The target was a bacterial ribosomal RNA methyltransferase FtsJ domain-containing protein.

Its sequence: MDRTNVRYVEQLPEELDLATIDTSFISLKLTLPAARRWLRPGGHIVSLVKPQFEAGREQVGKGGVVRDPAVHRAVLLELLAWGEAQGLGPQGLIRSPITGPAGNVEFLAHWRPGAETEIDGPRLVEICLES

The starting minibinder: MEEERELRLGRFLERLRLMLRIAGDDDDDEELEKVLEELFKKYGDPAIIILRRRDGRFYVVVIYEEDGKIYRRVYRLER

Predicted structure:
């Protein structure tokens, strides 16, 4: 019962300056706007992109693994374009050096809500897929 | 079975450490990791949002599914 290290709270304070998002069954299109609302202006978000949770159901292969680079490309391009349109300020994208348990390729995106987009999204996506 | 769970926990922590480092927070925080271990154990690899204030205080948002519904809990790291 060493549960005294944490306390349940009903509300987050304002002025948070960093969010890291490790999705599982939830699309980043739901979690990124939530995180944005909690951050102060100039805050940062780092999010894990799991293609199997961002792609359409018919694009996910057997065992819940997305292996097709064309699906990876589509997920990443669509996410970055969506995030830019939402004002999330895409700042970076890399392929994660850590794979999921089933061998899923994962990616990490960096956002600064309210900031100018600092990346060439299509170029970074191609770099990520060249591994 | 217990070995597989330890491997999944290790990857969970590794991913979170990496994300914090990318965000410029490269302190190894043993108390945060203990909390994350307990949350992994309680919720079984939930969706996690780690939030930080400028003063270094952490909050952890856990998002999980139960009976087809999505729930959210917010925890403050006491230290």
């Amino acid at each position: 019962m060493d549960r005294t290290n944490v306390r349940y709270v009903e509300q987050l304070p304002e002025e948070l300056d960093l969010a890291t998002i490790d999705t599982s069954f939830i699309s980043l299109k739901l979690t990124l706007p939530a995180a944005r609302r909690w951050l102060r202006p100039g805050g940062h978000i780092v999010s894990l992109v799991k293609p199997q949770f961002e792609a359409g159901r018919e694009q996910v292969g057997k065992g819940g693994v997305v292996r097709d680079p064309a699906v990876h490309r589509a997920v990443l391009l669509e996410l970055l374009a969506w995030g830019e349109a939402q004002g999330l300020g895409p700042q970076g994208l890399i392929r994660s050096p850590i794979t999921g348990p089933a061998g899923n390729v994962e990616f990490l995106a960096h956002w600064r809500p309210g900031a100018e987009t600092e990346i060439d999204g299509p170029r970074l996506v191609e770099i990520c897929l060249e591994s | 079975m217990e070995e597989e769970r330890e491997l999944r926990l290790g990857r969970f922590l590794e991913r979170l450490r990496l994300m914090l480092r990318i965000a410029g927070d490269d302190d190894d925080d043993e108390e945060l990791e203990k909390v994350l271990e307990e949350l992994f154990k309680k919720y079984g690899d939930p969706a996690i949002i780690i939030l930080r204030r400028r003063d270094g205080r952490f909050y952890v948002v856990v998002i999980y599914e139960e009976d087809g519904k999505i729930y959210r809990r917010v925890y403050r790291l006491e230290r």

Every structure here was computed, and every verdict on binding came from a prediction of the interface, not from a measurement.

We began by changing the binder's glutamate 38 to glutamine, at a position in the second helix with no stable target contact. Affinity was expected to stay about the same. The glutamine reached the target's Thr4, apparently to little benefit, and the starting sequence remained the working design.

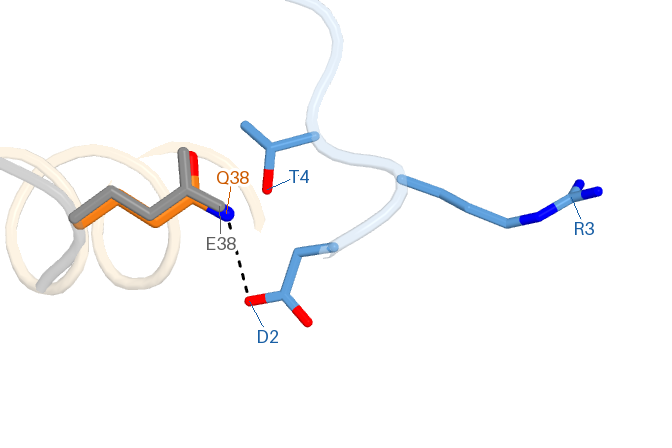
Glutamate 38 to glutamine near the target's Asp2, Arg3 and Thr4, with the old side chain gray, the new one orange and target residues blue. The close-ups each come from a single predicted structure, whose polar contacts are dashed; the text goes by what most predictions agree on, which may be fewer bonds.

Next came leucine 77 to valine, in the binder's third strand, where the leucine grazed the target's Asn5 and Val6. This mutation was expected to enhance affinity, and we carried it forward. Valine only brushed Asn5, so the contacts don't explain the gain.

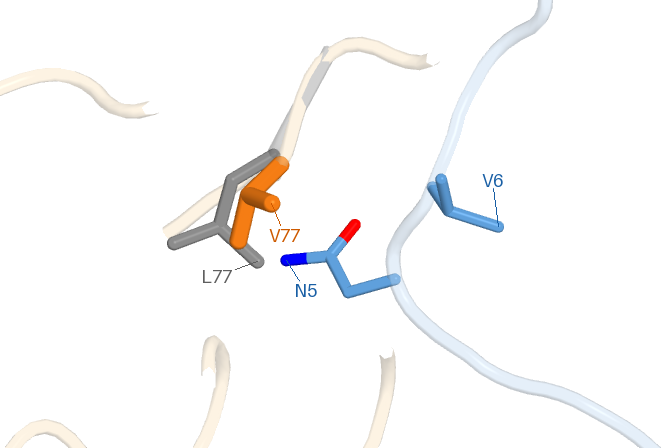
Leucine 77 to valine beside the target's Asn5 and Val6.

In the binder's first helix, round three took arginine 11 to tyrosine. The arginine lay against the target's Pro101. We set the mutation aside, as it was expected to reduce affinity. Tyrosine still met Pro101, but contacts shifted elsewhere, with the binder's Phe12 leaving the target's Asp22. Perhaps a rigid ring fitted here less easily than a flexible, charged chain.

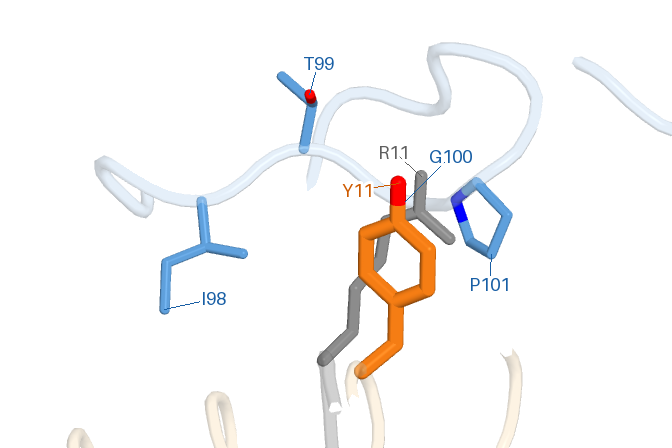
Arginine 11 to tyrosine by the target's Ile98 to Pro101.

Further along that helix we changed leucine 20 to isoleucine. The leucine lightly touched the target's Leu18 and Thr20. Little change in affinity was expected, and leucine stayed. Isoleucine skimmed only Leu18, suggesting a peripheral position where exact shape mattered little.

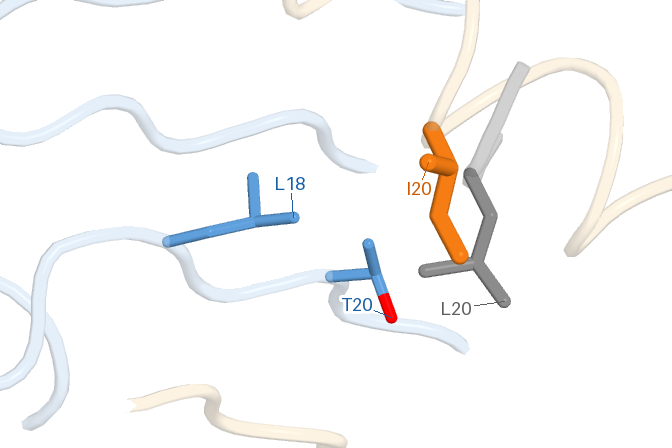
Leucine 20 to isoleucine near the target's Leu18 and Thr20.

Round five combined methionine 19 to tyrosine, leucine 20 to serine and arginine 53 to tryptophan. The methionine nestled against the target's Thr20, Ile21, Val46 and Leu108, the leucine grazed Leu18 and Thr20, and the first-strand arginine met Pro13 and Leu16. Together they were expected to reduce affinity sharply, and were dropped. Tyrosine lost Ile21, serine had no lasting contact, and tryptophan exchanged Pro13 for Glu15. The binder's Leu18, Ile22 and Ala23 also lost packing, so the bulky tyrosine may have displaced the helix, though its effect wasn't isolated.

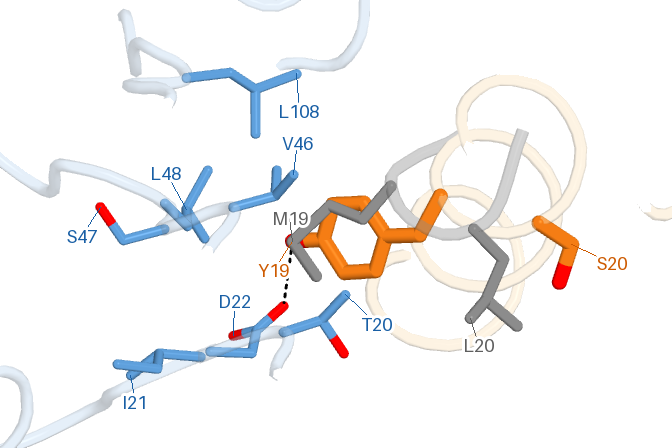
Methionine 19 to tyrosine and leucine 20 to serine, with target residues including Thr20, Val46 and Leu108.

Then we tried alanine 23 to arginine, where the binder's first helix rested on the target's Leu18. Here the mutation was expected to reduce affinity, so we kept alanine. Arginine retained Leu18 and reached His44 but formed no salt bridge. A long, charged chain probably suited this partly hydrophobic spot poorly.

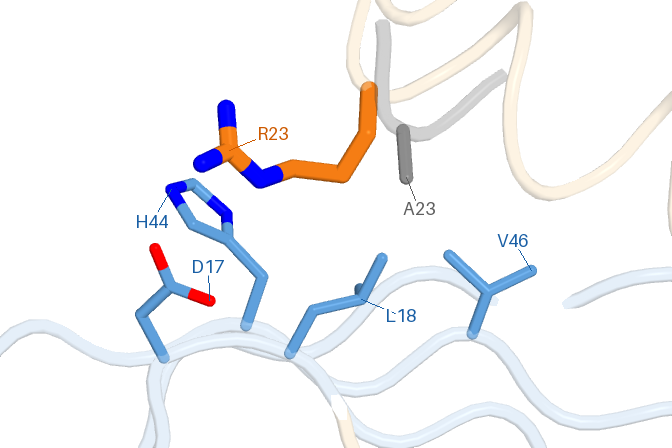
Alanine 23 to arginine near the target's Leu18, His44 and Val46.

Round seven made three mutations in that helix: arginine 8 to phenylalanine, glutamate 14 to aspartate and isoleucine 22 to alanine. The first two residues brushed the target's Pro101 and Ile98, respectively, while the isoleucine packed against Val46 and Leu108. The set was expected to reduce affinity and was discarded. Phenylalanine settled onto Pro101 and aspartate still brushed Ile98, but alanine lost its hold on the target. That missing hydrophobic packing was a plausible cause, though untested alone.

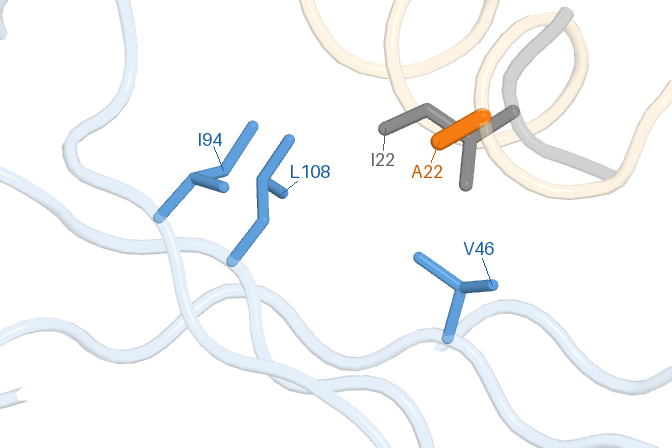
Isoleucine 22 to alanine facing the target's Val46, Ile94 and Leu108.

In the binder's first strand, we changed isoleucine 50 to valine. Its backbone was hydrogen-bonded to that of the target's Thr20. Expected to enhance affinity, the mutation joined the working design. The bond persisted, and the binder's Leu16 now packed against Thr20, while its Arg53 left the target's Leu16. Trimming a methyl group may have let the helix settle while preserving a branched side chain suited to a strand.

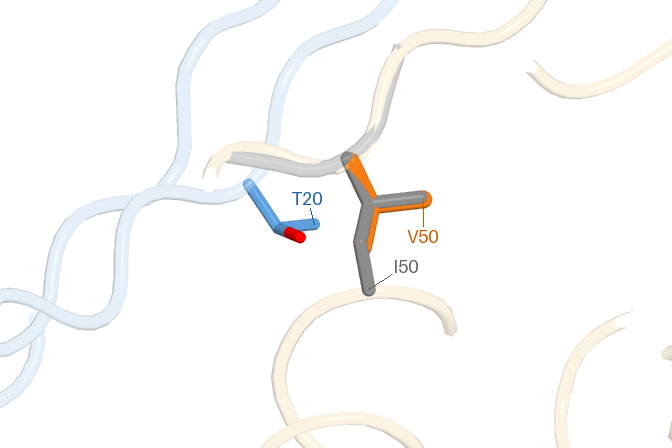
Isoleucine 50 to valine beside the target's Thr20.

Round nine was valine 74 to isoleucine, in the binder's third strand. Valine paired with the backbone of the target's Val9 and packed against Val9 and Leu12. Affinity was expected to hold steady, and valine stayed. Isoleucine kept those contacts and added Gln11, so either branched residue seemed adequate.

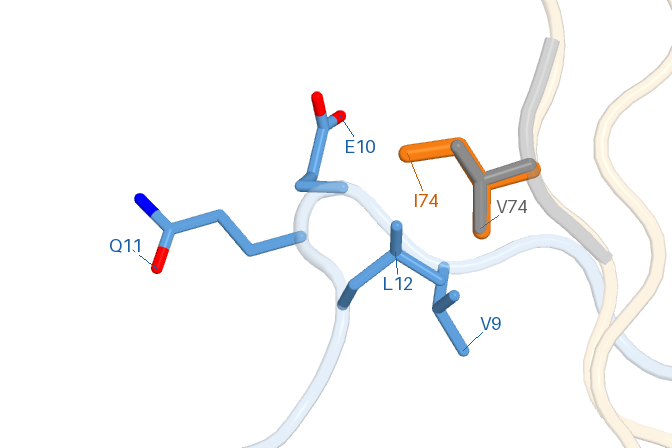
Valine 74 to isoleucine along the target's Val9 to Leu12.

We then reversed a charge in the binder's first helix with glutamate 14 to arginine. The glutamate leaned on the target's Ile98. With no appreciable change in affinity expected, the working design stood. Arginine leaned there too, suggesting that the contact used the side chain's carbon stem, whatever its charge.

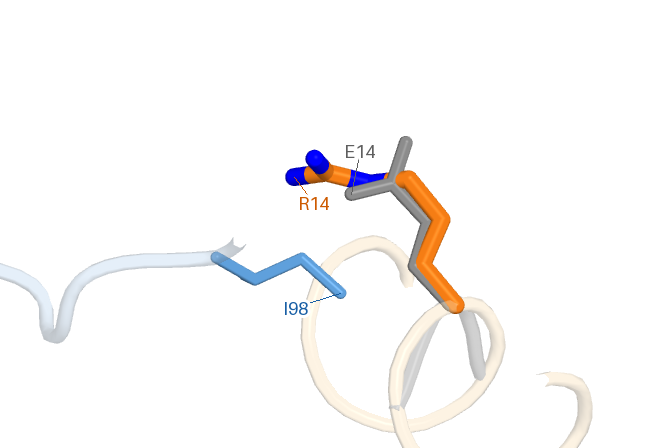
Glutamate 14 to arginine against the target's Ile98.

Round eleven brought together phenylalanine 12 to glutamine, arginine 73 to glutamine and glutamate 78 to lysine. The helical phenylalanine touched the target's Asp22, and the third-strand arginine its Tyr8. The glutamate, near the binder's end, paired with the backbone of the target's Asn5, packed along Asn5 to Arg7 and formed a salt bridge with Arg7. The combination was expected to reduce affinity, and we left it behind. Positions 12 and 78 lost stable contact, Gln73 merely grazed the target's Asn5, and the binder's Arg15 lost its salt bridge to Asp22. Repulsion between the lysine and Arg7 may have contributed, among several losses.

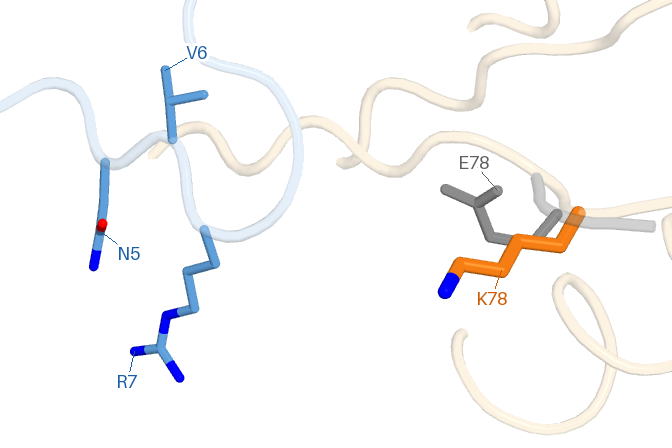
Glutamate 78 to lysine near the target's Asn5, Val6 and Arg7.

Next we combined leucine 18 to isoleucine, alanine 47 to serine and glutamate 65 to lysine, in the binder's first helix, first strand and second strand. Leucine met the target's Pro97 and Leu108, alanine its Thr23, and glutamate its Phe25. The trio was expected to enhance affinity, and all three entered the working design. Isoleucine traded Leu108 for Ile98, and lysine stayed on Phe25. Serine kept Thr23 and hydrogen-bonded to the backbone of Ser24, as the binder's Asp45 lost its bond to that residue. The small hydroxyl may have suited this loop, but the credit belonged to the group.

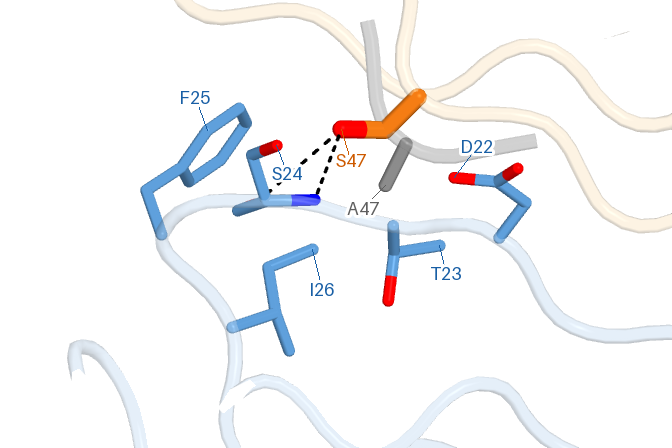
Alanine 47 to serine beside the target's Thr23, Ser24 and Phe25.

Round thirteen changed isoleucine 63 to leucine, where the binder's second strand touched the target's Phe25 and Ile26. It was expected to leave affinity much as it was, and we passed over it. Leucine kept only Ile26, and the binder's Lys65 and Ile70 also left Phe25, with Ile70 moving onto Ile26. Packing on this loop seemed adaptable.

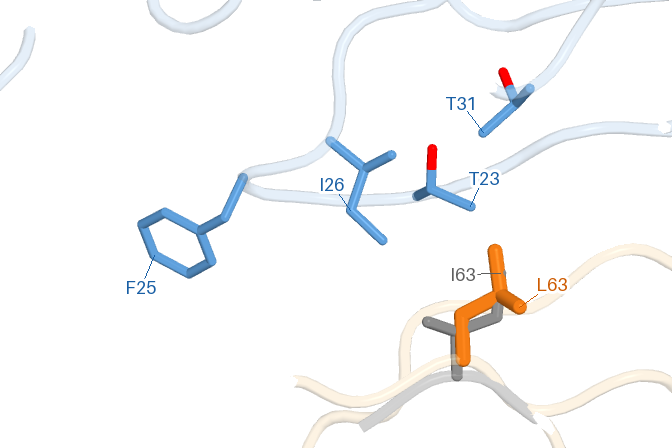
Isoleucine 63 to leucine near the target's Phe25 and Ile26.

On the binder's third strand came arginine 72 to methionine, replacing a residue that just reached the target's Trp38. Expected affinity hardly moved, so arginine remained. Methionine packed against Tyr8 and Trp38, but the binder's Tyr75 left Tyr8 and its Glu31 lost a hydrogen bond to the target's Asn5. Gains and losses may have cancelled.

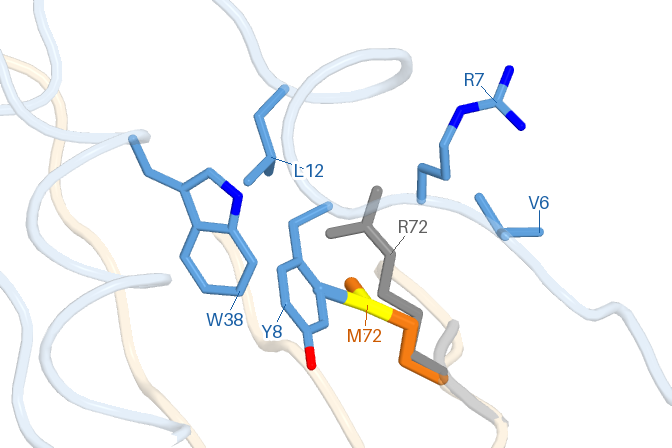
Arginine 72 to methionine near the target's Tyr8, Leu12 and Trp38.

In the binder's second helix we tried lysine 42 to phenylalanine. The lysine rested against the target's Met1. This was expected to be roughly neutral for affinity and wasn't adopted. The ring made only glancing contact with Met1, and that chain end probably offered little to grip.

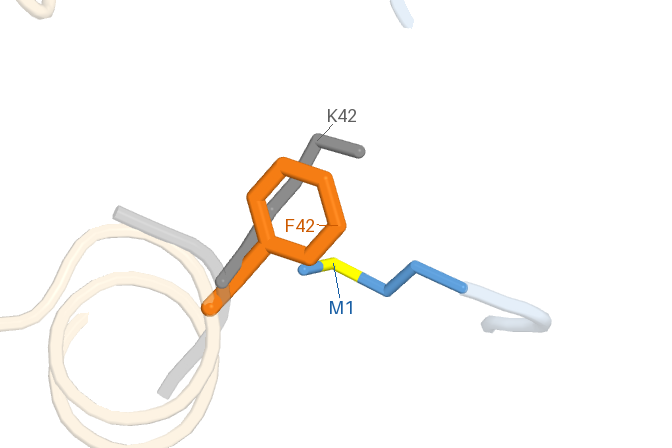
Lysine 42 to phenylalanine by the target's Met1.

Round sixteen combined arginine 15 to glutamate, glutamate 31 to isoleucine and isoleucine 48 to glutamate. From the first helix, the arginine formed a salt bridge with the target's Asp22 and packed against Leu48 and Ile98, close to Lys50. The second-helix glutamate hydrogen-bonded to the target's Asn5, and the first-strand isoleucine paired with Asp22's backbone. These mutations were expected to reduce affinity greatly, and none was kept. Ile31 now simply packed against Asn5, and Glu48 preserved the backbone bond. Glu15, however, put negative charge beside the target's Asp22 and Glu106. Turning attraction into repulsion was the likeliest cause, although the other mutations could have contributed.

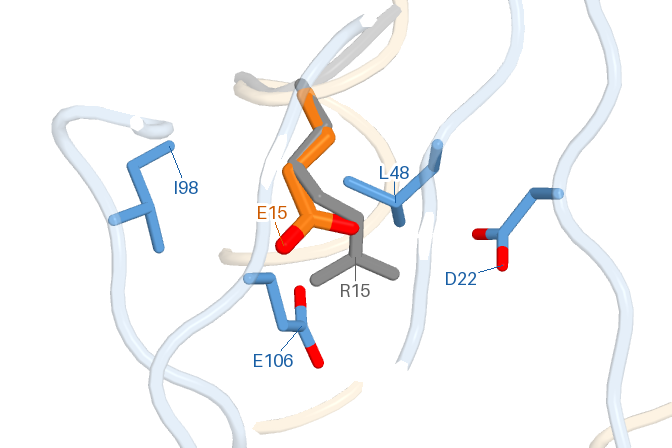
Arginine 15 to glutamate among the target's Asp22, Leu48, Ile98 and Glu106.

We next tried leucine 20 to phenylalanine, arginine 54 to phenylalanine and tyrosine 64 to histidine. Leucine now packed against the target's Thr20. The arginine, in a loop, paired with the backbone of the target's Glu15 and touched Asp17 and the similarly charged Arg40, while the second-strand tyrosine brushed Phe25. Overall, affinity was expected to be similar, and the working design stayed put. Phe20 added the target's Leu18, Phe54 kept the backbone bond and packed against Glu15 and Arg40, and His64 had no persistent contact. Either these positions were tolerant or their effects balanced.

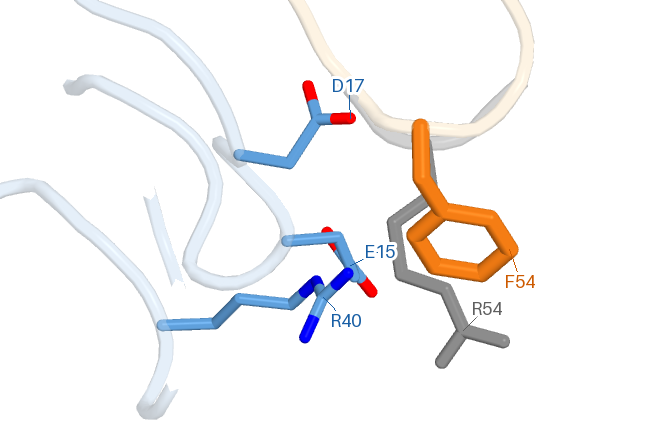
Arginine 54 to phenylalanine near the target's Glu15, Asp17 and Arg40.

Round eighteen took methionine 19 to alanine, where the binder's first helix covered the target's Thr20, Val46 and Leu108. The mutation was expected to reduce affinity, so we retained methionine. Alanine touched Thr20 and Val46 but fell short of Leu108, which the binder's Ile18 picked up. The patch seemed to need methionine's reach and, judging cautiously from round five, perhaps its flexibility.

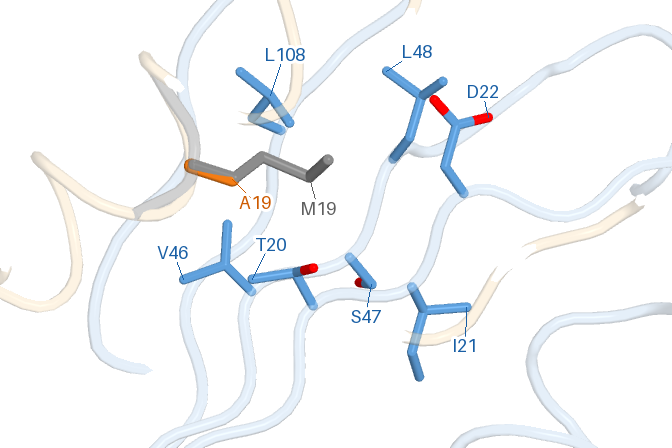
Methionine 19 to alanine, with target residues including Thr20, Val46 and Leu108.

Next door, we changed isoleucine 18 to valine. Isoleucine sat on the target's Pro97 and Ile98. No real difference in affinity was expected, and isoleucine stayed. Valine kept Pro97 and swapped Ile98 for Leu108, apparently an even trade between hydrophobic contacts.

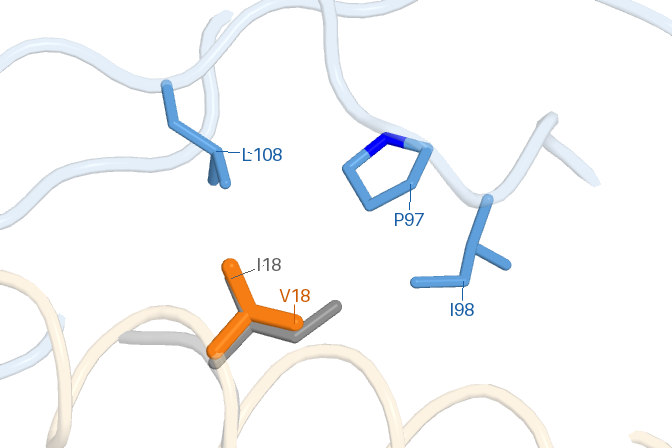
Isoleucine 18 to valine near the target's Pro97, Ile98 and Leu108.

The best design was therefore the one from round twelve, carrying leucine 18 to isoleucine, alanine 47 to serine, isoleucine 50 to valine, glutamate 65 to lysine and leucine 77 to valine. Together these were expected to enhance affinity greatly over the start, with a confidently predicted interface.

Its sequence: MEEERELRLGRFLERLRIMLRIAGDDDDDEELEKVLEELFKKYGDPSIIVLRRRDGRFYVVVIYKEDGKIYRRVYRVER

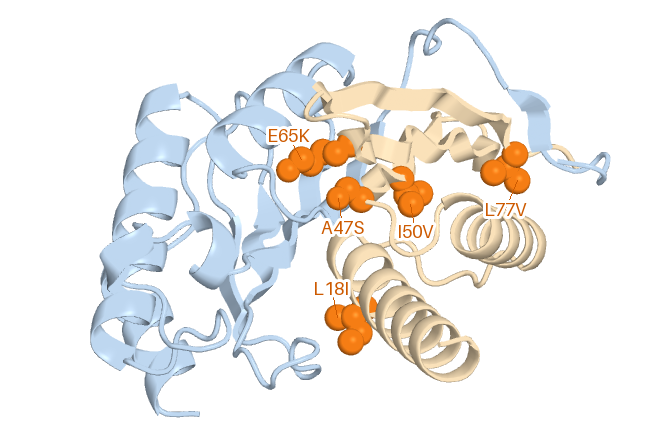
The final complex, with the target pale blue, the binder pale orange and side chains that differ from the start as orange spheres.

So what did this target want? The predictions favored a binder whose strands paired with the target's backbone: positions 48, 50 and 52 along the target's Asp17 to Asp22, and positions 74, 76 and 78 along its Asn5 to Val9. Valine was preferred at binder positions 50 and 77, and the untested Ile49 and Leu51 supplied hydrophobic packing around the target's Trp38.

On the binder's first helix, they favored methionine at 19 and probably isoleucine at 22 over the target's Val46 and Leu108, a branched hydrophobic residue at 18, arginine at 11 and alanine at 23. Evidence from combined mutations also supported arginine at 15 facing the target's Asp22, glutamate at 78 near its Arg7, and serine at 47 beside its Ser24.

The predictions argued against shrinking the helix's hydrophobic anchors, placing tyrosine at 11 or arginine at 23, and, less certainly, reversing the charges at 15 and 78. Extra contacts from binder positions 38, 72 and 74 brought no expected gain in affinity.